User: The target is the RCK C-terminal domain-containing protein from a bacterium.

Target sequence: MKIKTIDIPSVGKRYDITTESNSKFVLIDYFSGLKEIYILKDNQTIGSIKLNNDEANQLAILLSRMFLKDFLEKRIDVIFQSLAIETVKIEEDFKSINKTIEEIKFRTFTRTYIIAIIRNERPLVMPQPSEKILENDILVLLGNIEDIEKAKIYLKNLKT

Starting binder: ESPEERISRAARELLEDRGGTVTLEDVVEAFKENFPDFDPNDPDDLLAVAAFFAATELAVRFSQ

All structures and binding outcomes here are computed predictions, with nothing measured in an assay.

The first substitution is L58M, in the binder's third helix, where Leu58 rests against the target's Leu68, Leu72 and Val125. Does it reduce binding?

Advisor: Yes, predicted binding drops. The design has no reliable pose, so its contacts are unknown, though flexible methionine may fit here less well than branched leucine. The starting binder remains the reference.

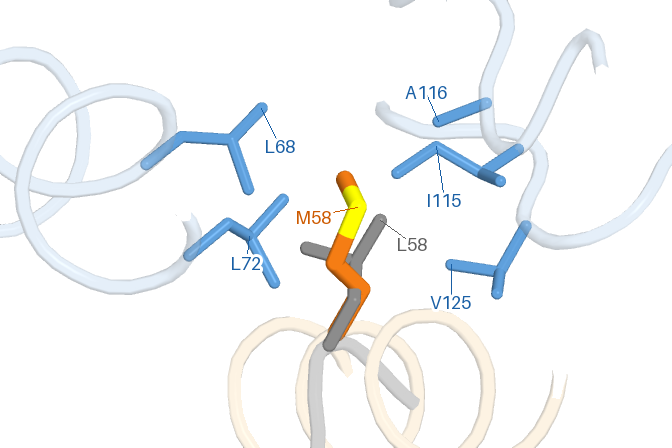
L58M overlaid on the earlier pose near target Leu68, Leu72 and Val125, with the old side chain gray, the new one orange and target residues blue. The close-ups each come from a single predicted structure, whose polar contacts are dashed; the text follows the consensus of the predictions, so the two can differ.

User: Glu5, in the first helix, leans on the target's Pro129. Is E5A bad news for binding?

Advisor: No, the prediction is neutral. Alanine only grazes Pro129 and the binder shifts, suggesting that the glutamate contributes little. The reference stays.

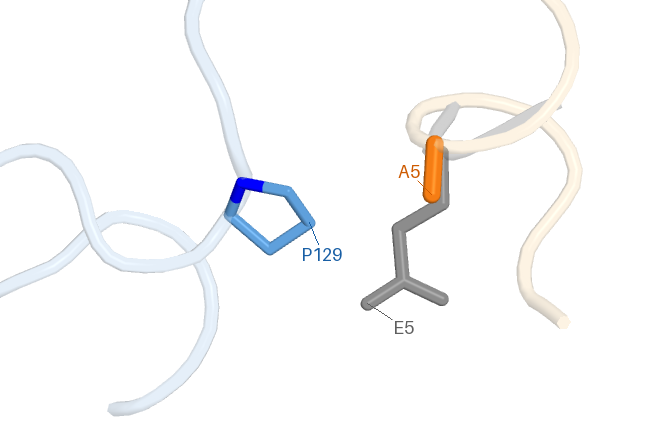
E5A beside target Pro129, with the old binder overlaid on the new pose.

User: Glu25, in the second helix, has no lasting contact with the target. Does E25S leave binding intact?

Advisor: No, it impairs predicted binding and is dropped. The design finds no dependable pose, which the contacts do not explain.

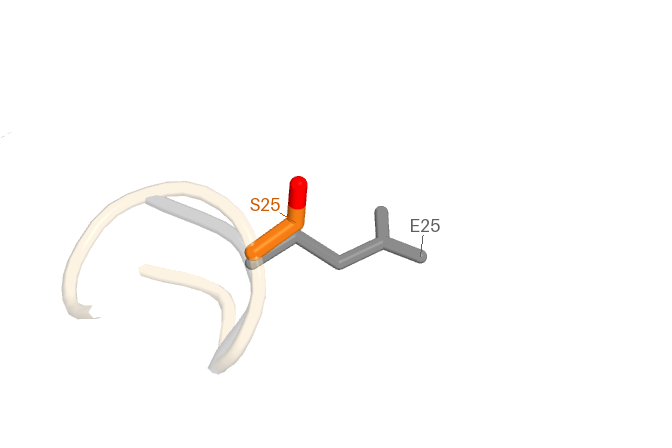
E25S overlaid on the earlier pose, with no target residue near enough to draw.

User: Leu47, in the third helix, nestles against the target's Leu83, Tyr113 and Leu142. Will L47W let the binder engage more strongly?

Advisor: No, less strongly, according to the prediction. No convincing pose emerges, perhaps because tryptophan is too bulky for this hydrophobic site. Leucine stays.

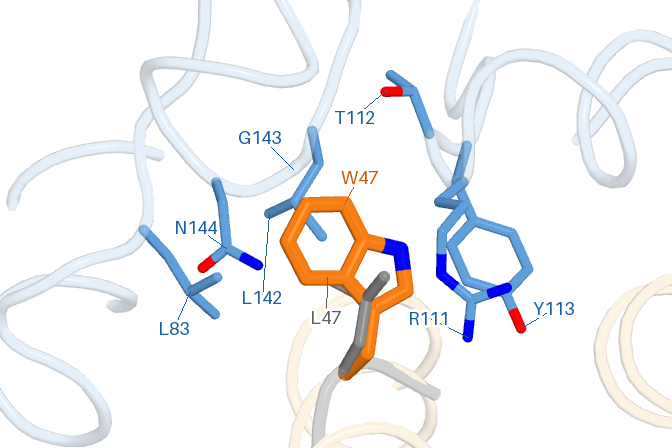
L47W overlaid on the earlier pose near target Leu83, Tyr113 and Leu142.

User: Val49, on the same helix, makes no consistent target contact. Does V49F reduce binding?

Advisor: No, it increases predicted binding, and this design becomes the reference. The ring reaches the target's Leu72, Ile76 and Ile79, probably covering hydrophobic surface that valine is too short to bury. The pose also shifts: binder Leu58 leaves target Leu68 and Leu72, while the second helix brings Leu24 against target Glu73 and Glu25 against target Lys69.

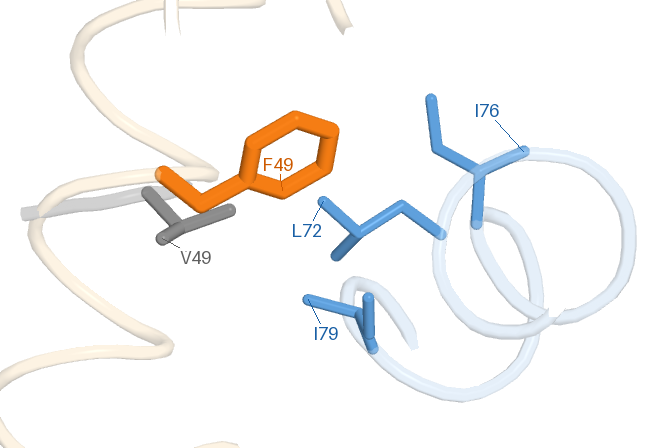
V49F with target Leu72, Ile76 and Ile79, the old binder overlaid on the new pose.

User: With Leu24 now lying against the target's Glu73, is L24Y bad news?

Advisor: Yes, predicted binding suffers, so the reference stays. Tyrosine touches the target's Phe67 and hydrogen-bonds to its backbone, but the binder moves, and its Glu25 and Val28 lose target Lys69. That displacement probably costs more than the new bond provides.

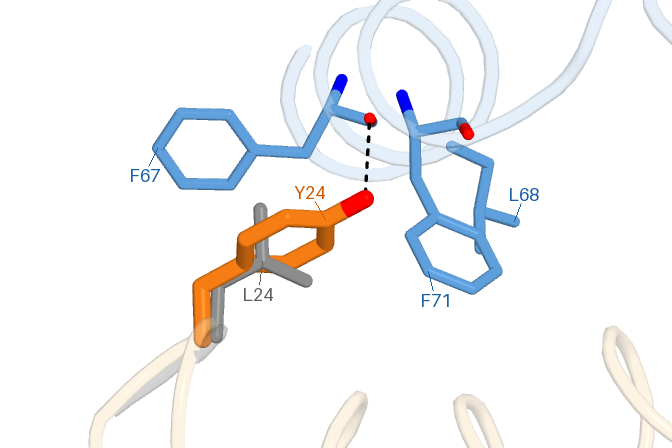
L24Y near target Phe67, Leu68 and Phe71, with the old binder overlaid on the new pose.

User: Pro36, in a binder loop, makes a backbone hydrogen bond to the target's Arg65. Does P36V leave binding intact?

Advisor: Yes, predicted binding is essentially untouched. Valine keeps no regular target contact, so that bond appears dispensable. The substitution is not carried forward.

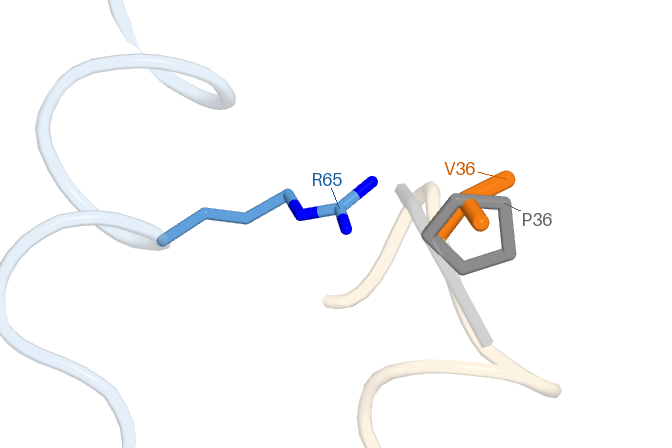
P36V beside target Arg65.

User: Glu25 now packs against the target's Lys69 and forms a salt bridge with it, while sitting close to the target's Glu73. Will E25S let this reference engage more strongly?

Advisor: Yes, the prediction is for stronger binding, making this the new reference. Serine hydrogen-bonds to Lys69 and likely relieves repulsion from the negative Glu73. The same substitution hurts the starting binder, where position 25 has no stable contact, so its benefit seems to depend on the pose that comes with Phe49.

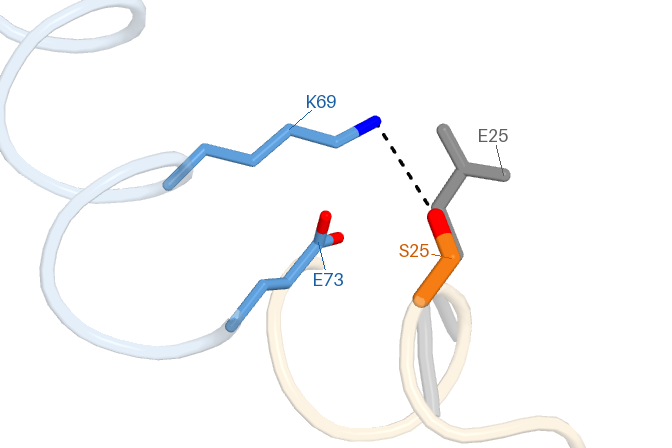
E25S with target Lys69 and Glu73.

User: Lys32, further along the second helix, touches the target's Leu68. Does K32L reduce binding?

Advisor: No, predicted binding increases, and this design becomes the reference. Leucine packs against the target's Leu68, Lys69 and Leu72, while binder Phe31 gains target Leu72 and binder Pro40 gains target Leu68. A nonpolar side chain probably suits these leucines better, and it removes a positive charge near Lys69.

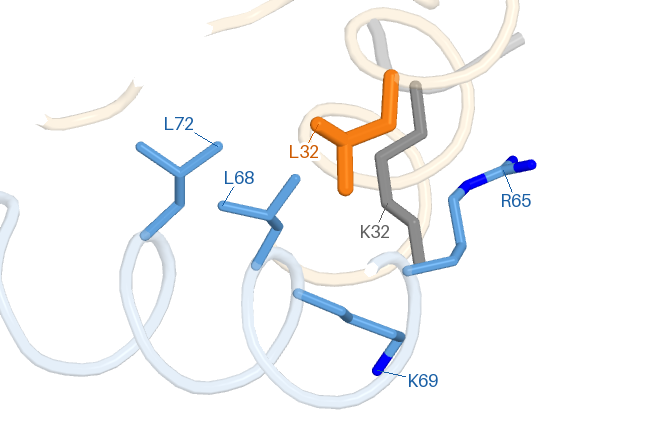
K32L among target Arg65, Leu68, Lys69 and Leu72.

User: Ala51, in the third helix, sits against the target's Tyr113. Is A51K bad news?

Advisor: Yes, predicted binding suffers badly, and no credible pose remains. Lysine likely forces a long, charged side chain into a tight hydrophobic space. Alanine stays.

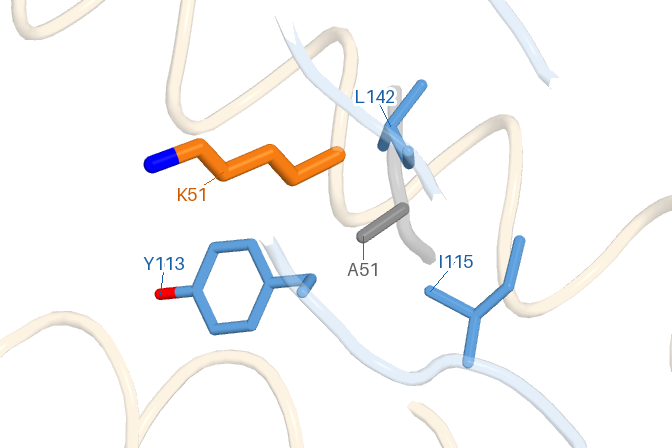
A51K near target Tyr113, Ile115 and Leu142.

User: Val28, in the second helix, contacts the target's Lys69, Leu72 and Glu73. Does V28T leave binding intact?

Advisor: Yes, it is about the same in the prediction. Threonine keeps those neighbors, plausibly because it shares valine's branched shape. Other contacts lapse at no clear cost, including the salt bridge from binder Asp44 to target Arg111. The reference is unchanged.

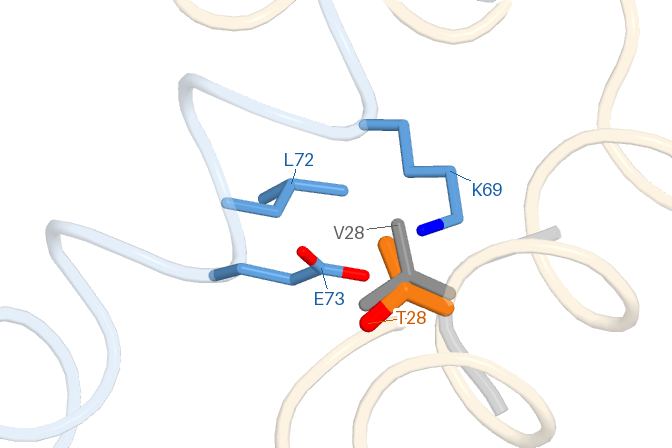
V28T with target Lys69, Leu72 and Glu73.

User: Nearby, the binder's Glu29 rests on the target's Lys69. Will E29D strengthen engagement?

Advisor: No, the design is predicted to bind about as strongly and is not kept. Aspartate adds a salt bridge to Lys69, and binder Ser25 gains a backbone hydrogen bond there but loses its bond to target Glu73. These changes may offset one another.

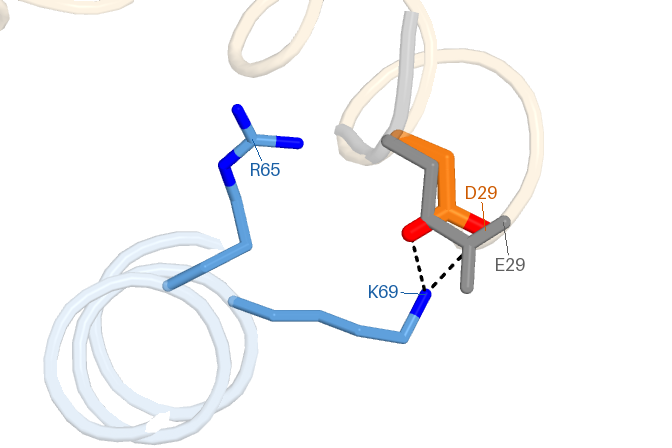
E29D near target Arg65 and Lys69.

User: Phe53, in the third helix, lies on the target's Ile76 and Phe80. Does F53Y reduce binding?

Advisor: No, predicted binding holds. The ring keeps the same partners, and the added hydroxyl seems neither to help nor to interfere. The reference keeps phenylalanine.

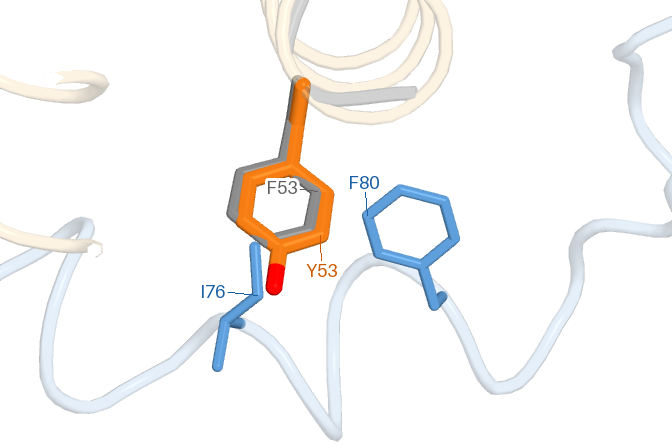
F53Y against target Ile76 and Phe80.

User: Ile7, in the first helix, packs against the target's Tyr113 and Met126. Is I7Y bad news?

Advisor: Yes, predicted binding suffers, and the substitution is dropped. Tyrosine keeps both partners, but binder Pro3 and Glu4 lose target Tyr113, and Pro3 also loses target Arg107. The larger ring may pry the start of the helix away, outweighing contacts gained elsewhere.

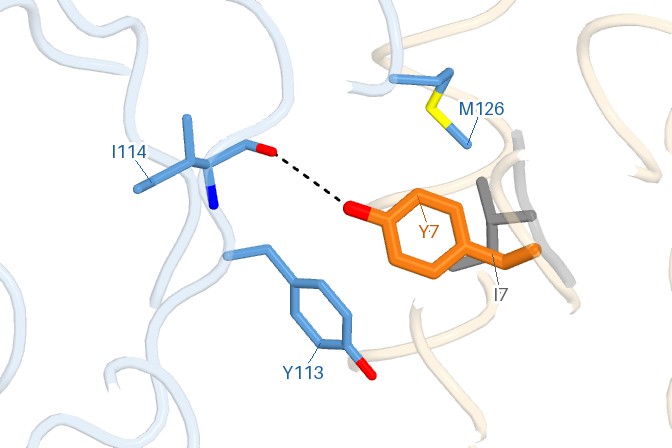
I7Y near target Tyr113, Ile114 and Met126.

User: Does the smaller side chain of I7V leave binding intact at that site?

Advisor: No, it also impairs predicted binding. Valine still touches the target's Tyr113 and Met126, but despite gains along the third helix, binder Pro3 loses Tyr113 and binder Ser8 loses its hydrogen bond to target Gln128. Since both larger and smaller residues fare worse, isoleucine probably has the size that seats this helix, and it stays.

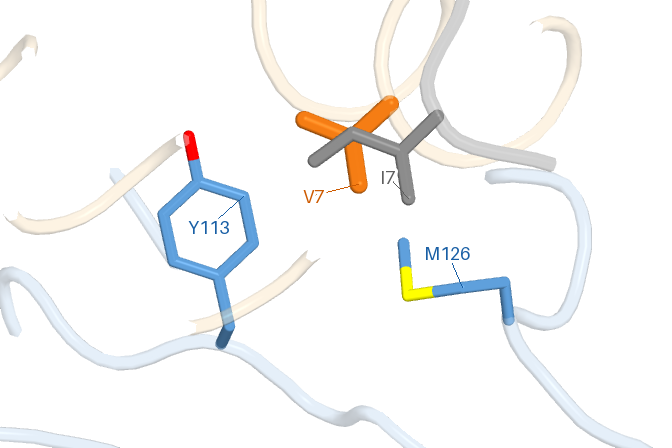
I7V with target Tyr113 and Met126.

User: Ala11, a turn further along, has no persistent target contact. Will A11L let the binder engage more strongly?

Advisor: No, about as strongly in the prediction, so the reference stands. Binder Leu11 and Ala59 both reach the target's Val125, but binder Ser8 loses its hydrogen bond to the backbone of target Met126, possibly an even trade.

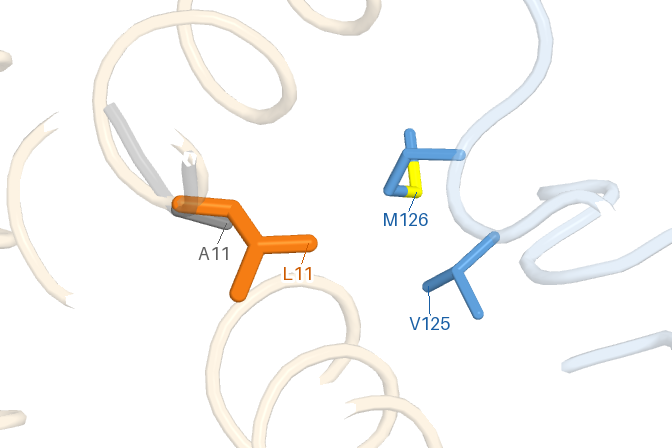
A11L beside target Val125 and Met126.

User: Back at Phe53, on the target's Ile76 and Phe80, does F53M reduce binding?

Advisor: No, predicted binding holds. Methionine keeps Phe80 but gives up Ile76, so an aromatic ring appears optional here. With no gain, the reference stays.

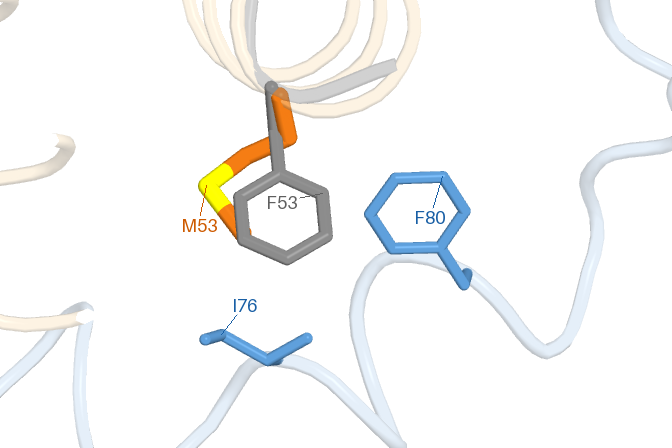
F53M near target Ile76 and Phe80.

User: Leu32 sits among the target's Leu68, Lys69 and Leu72. Is L32Y bad news?

Advisor: Yes, predicted binding suffers, so leucine stays. Tyrosine touches the target's Arg65 and Leu68 but no longer Lys69 or Leu72. Binder Phe31 also loses target Leu72, and binder Val28 loses target Glu73. Like lysine, tyrosine misses Leu72, suggesting that compact leucine fits this patch best of the three.

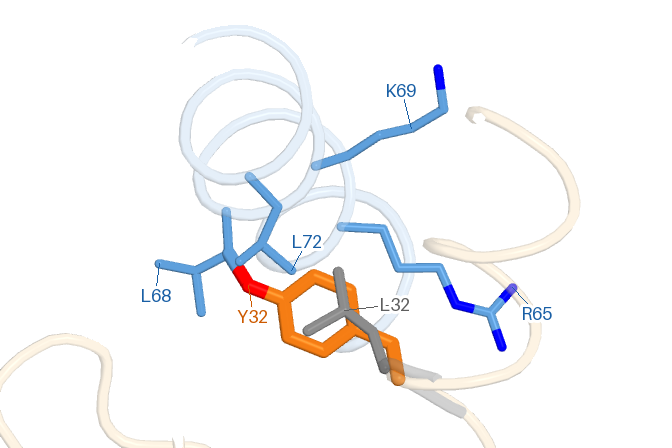
L32Y among target Arg65, Leu68, Lys69 and Leu72.

User: Which design is best overall, and what does this target want from a binder?

Advisor: The best carries V49F, E25S and K32L. It has a confidently modelled interface and is predicted to bind far better than the starting binder.

Final sequence: ESPEERISRAARELLEDRGGTVTLSDVVEAFLENFPDFDPNDPDDLLAFAAFFAATELAVRFSQ

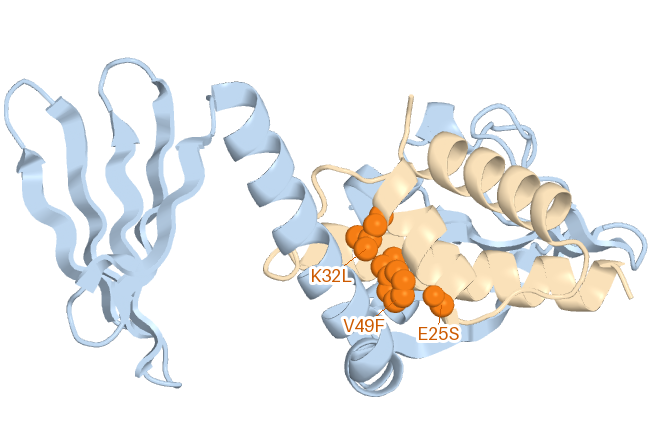
The whole final complex, with the target pale blue, the binder pale orange and the side chains that differ from the start as orange spheres.

The predictions favor hydrophobic coverage of the target's helical surface: phenylalanine at binder position 49 against Leu72, Ile76 and Ile79, and leucine at 32 against Leu68, Lys69 and Leu72. Position 53, on target Phe80, accepts phenylalanine, tyrosine or methionine. With the second helix docked, small, neutral serine is favored at 25, between the target's oppositely charged Lys69 and Glu73.

On the target's strands, fit seems to matter more than bulk. The predictions favor binder Ile7, Leu47 and a small Ala51 around target Tyr113, and Leu58 against target Ile115 and Val125. Binder positions 5, 11, 28, 29 and 36 tolerate the substitutions tried, and an extra salt bridge or hydrophobic contact does not by itself improve predicted binding.

The predictions argue against tyrosine at binder positions 7, 24 and 32, valine at 7, tryptophan at 47 and methionine at 58, and most strongly against lysine at 51.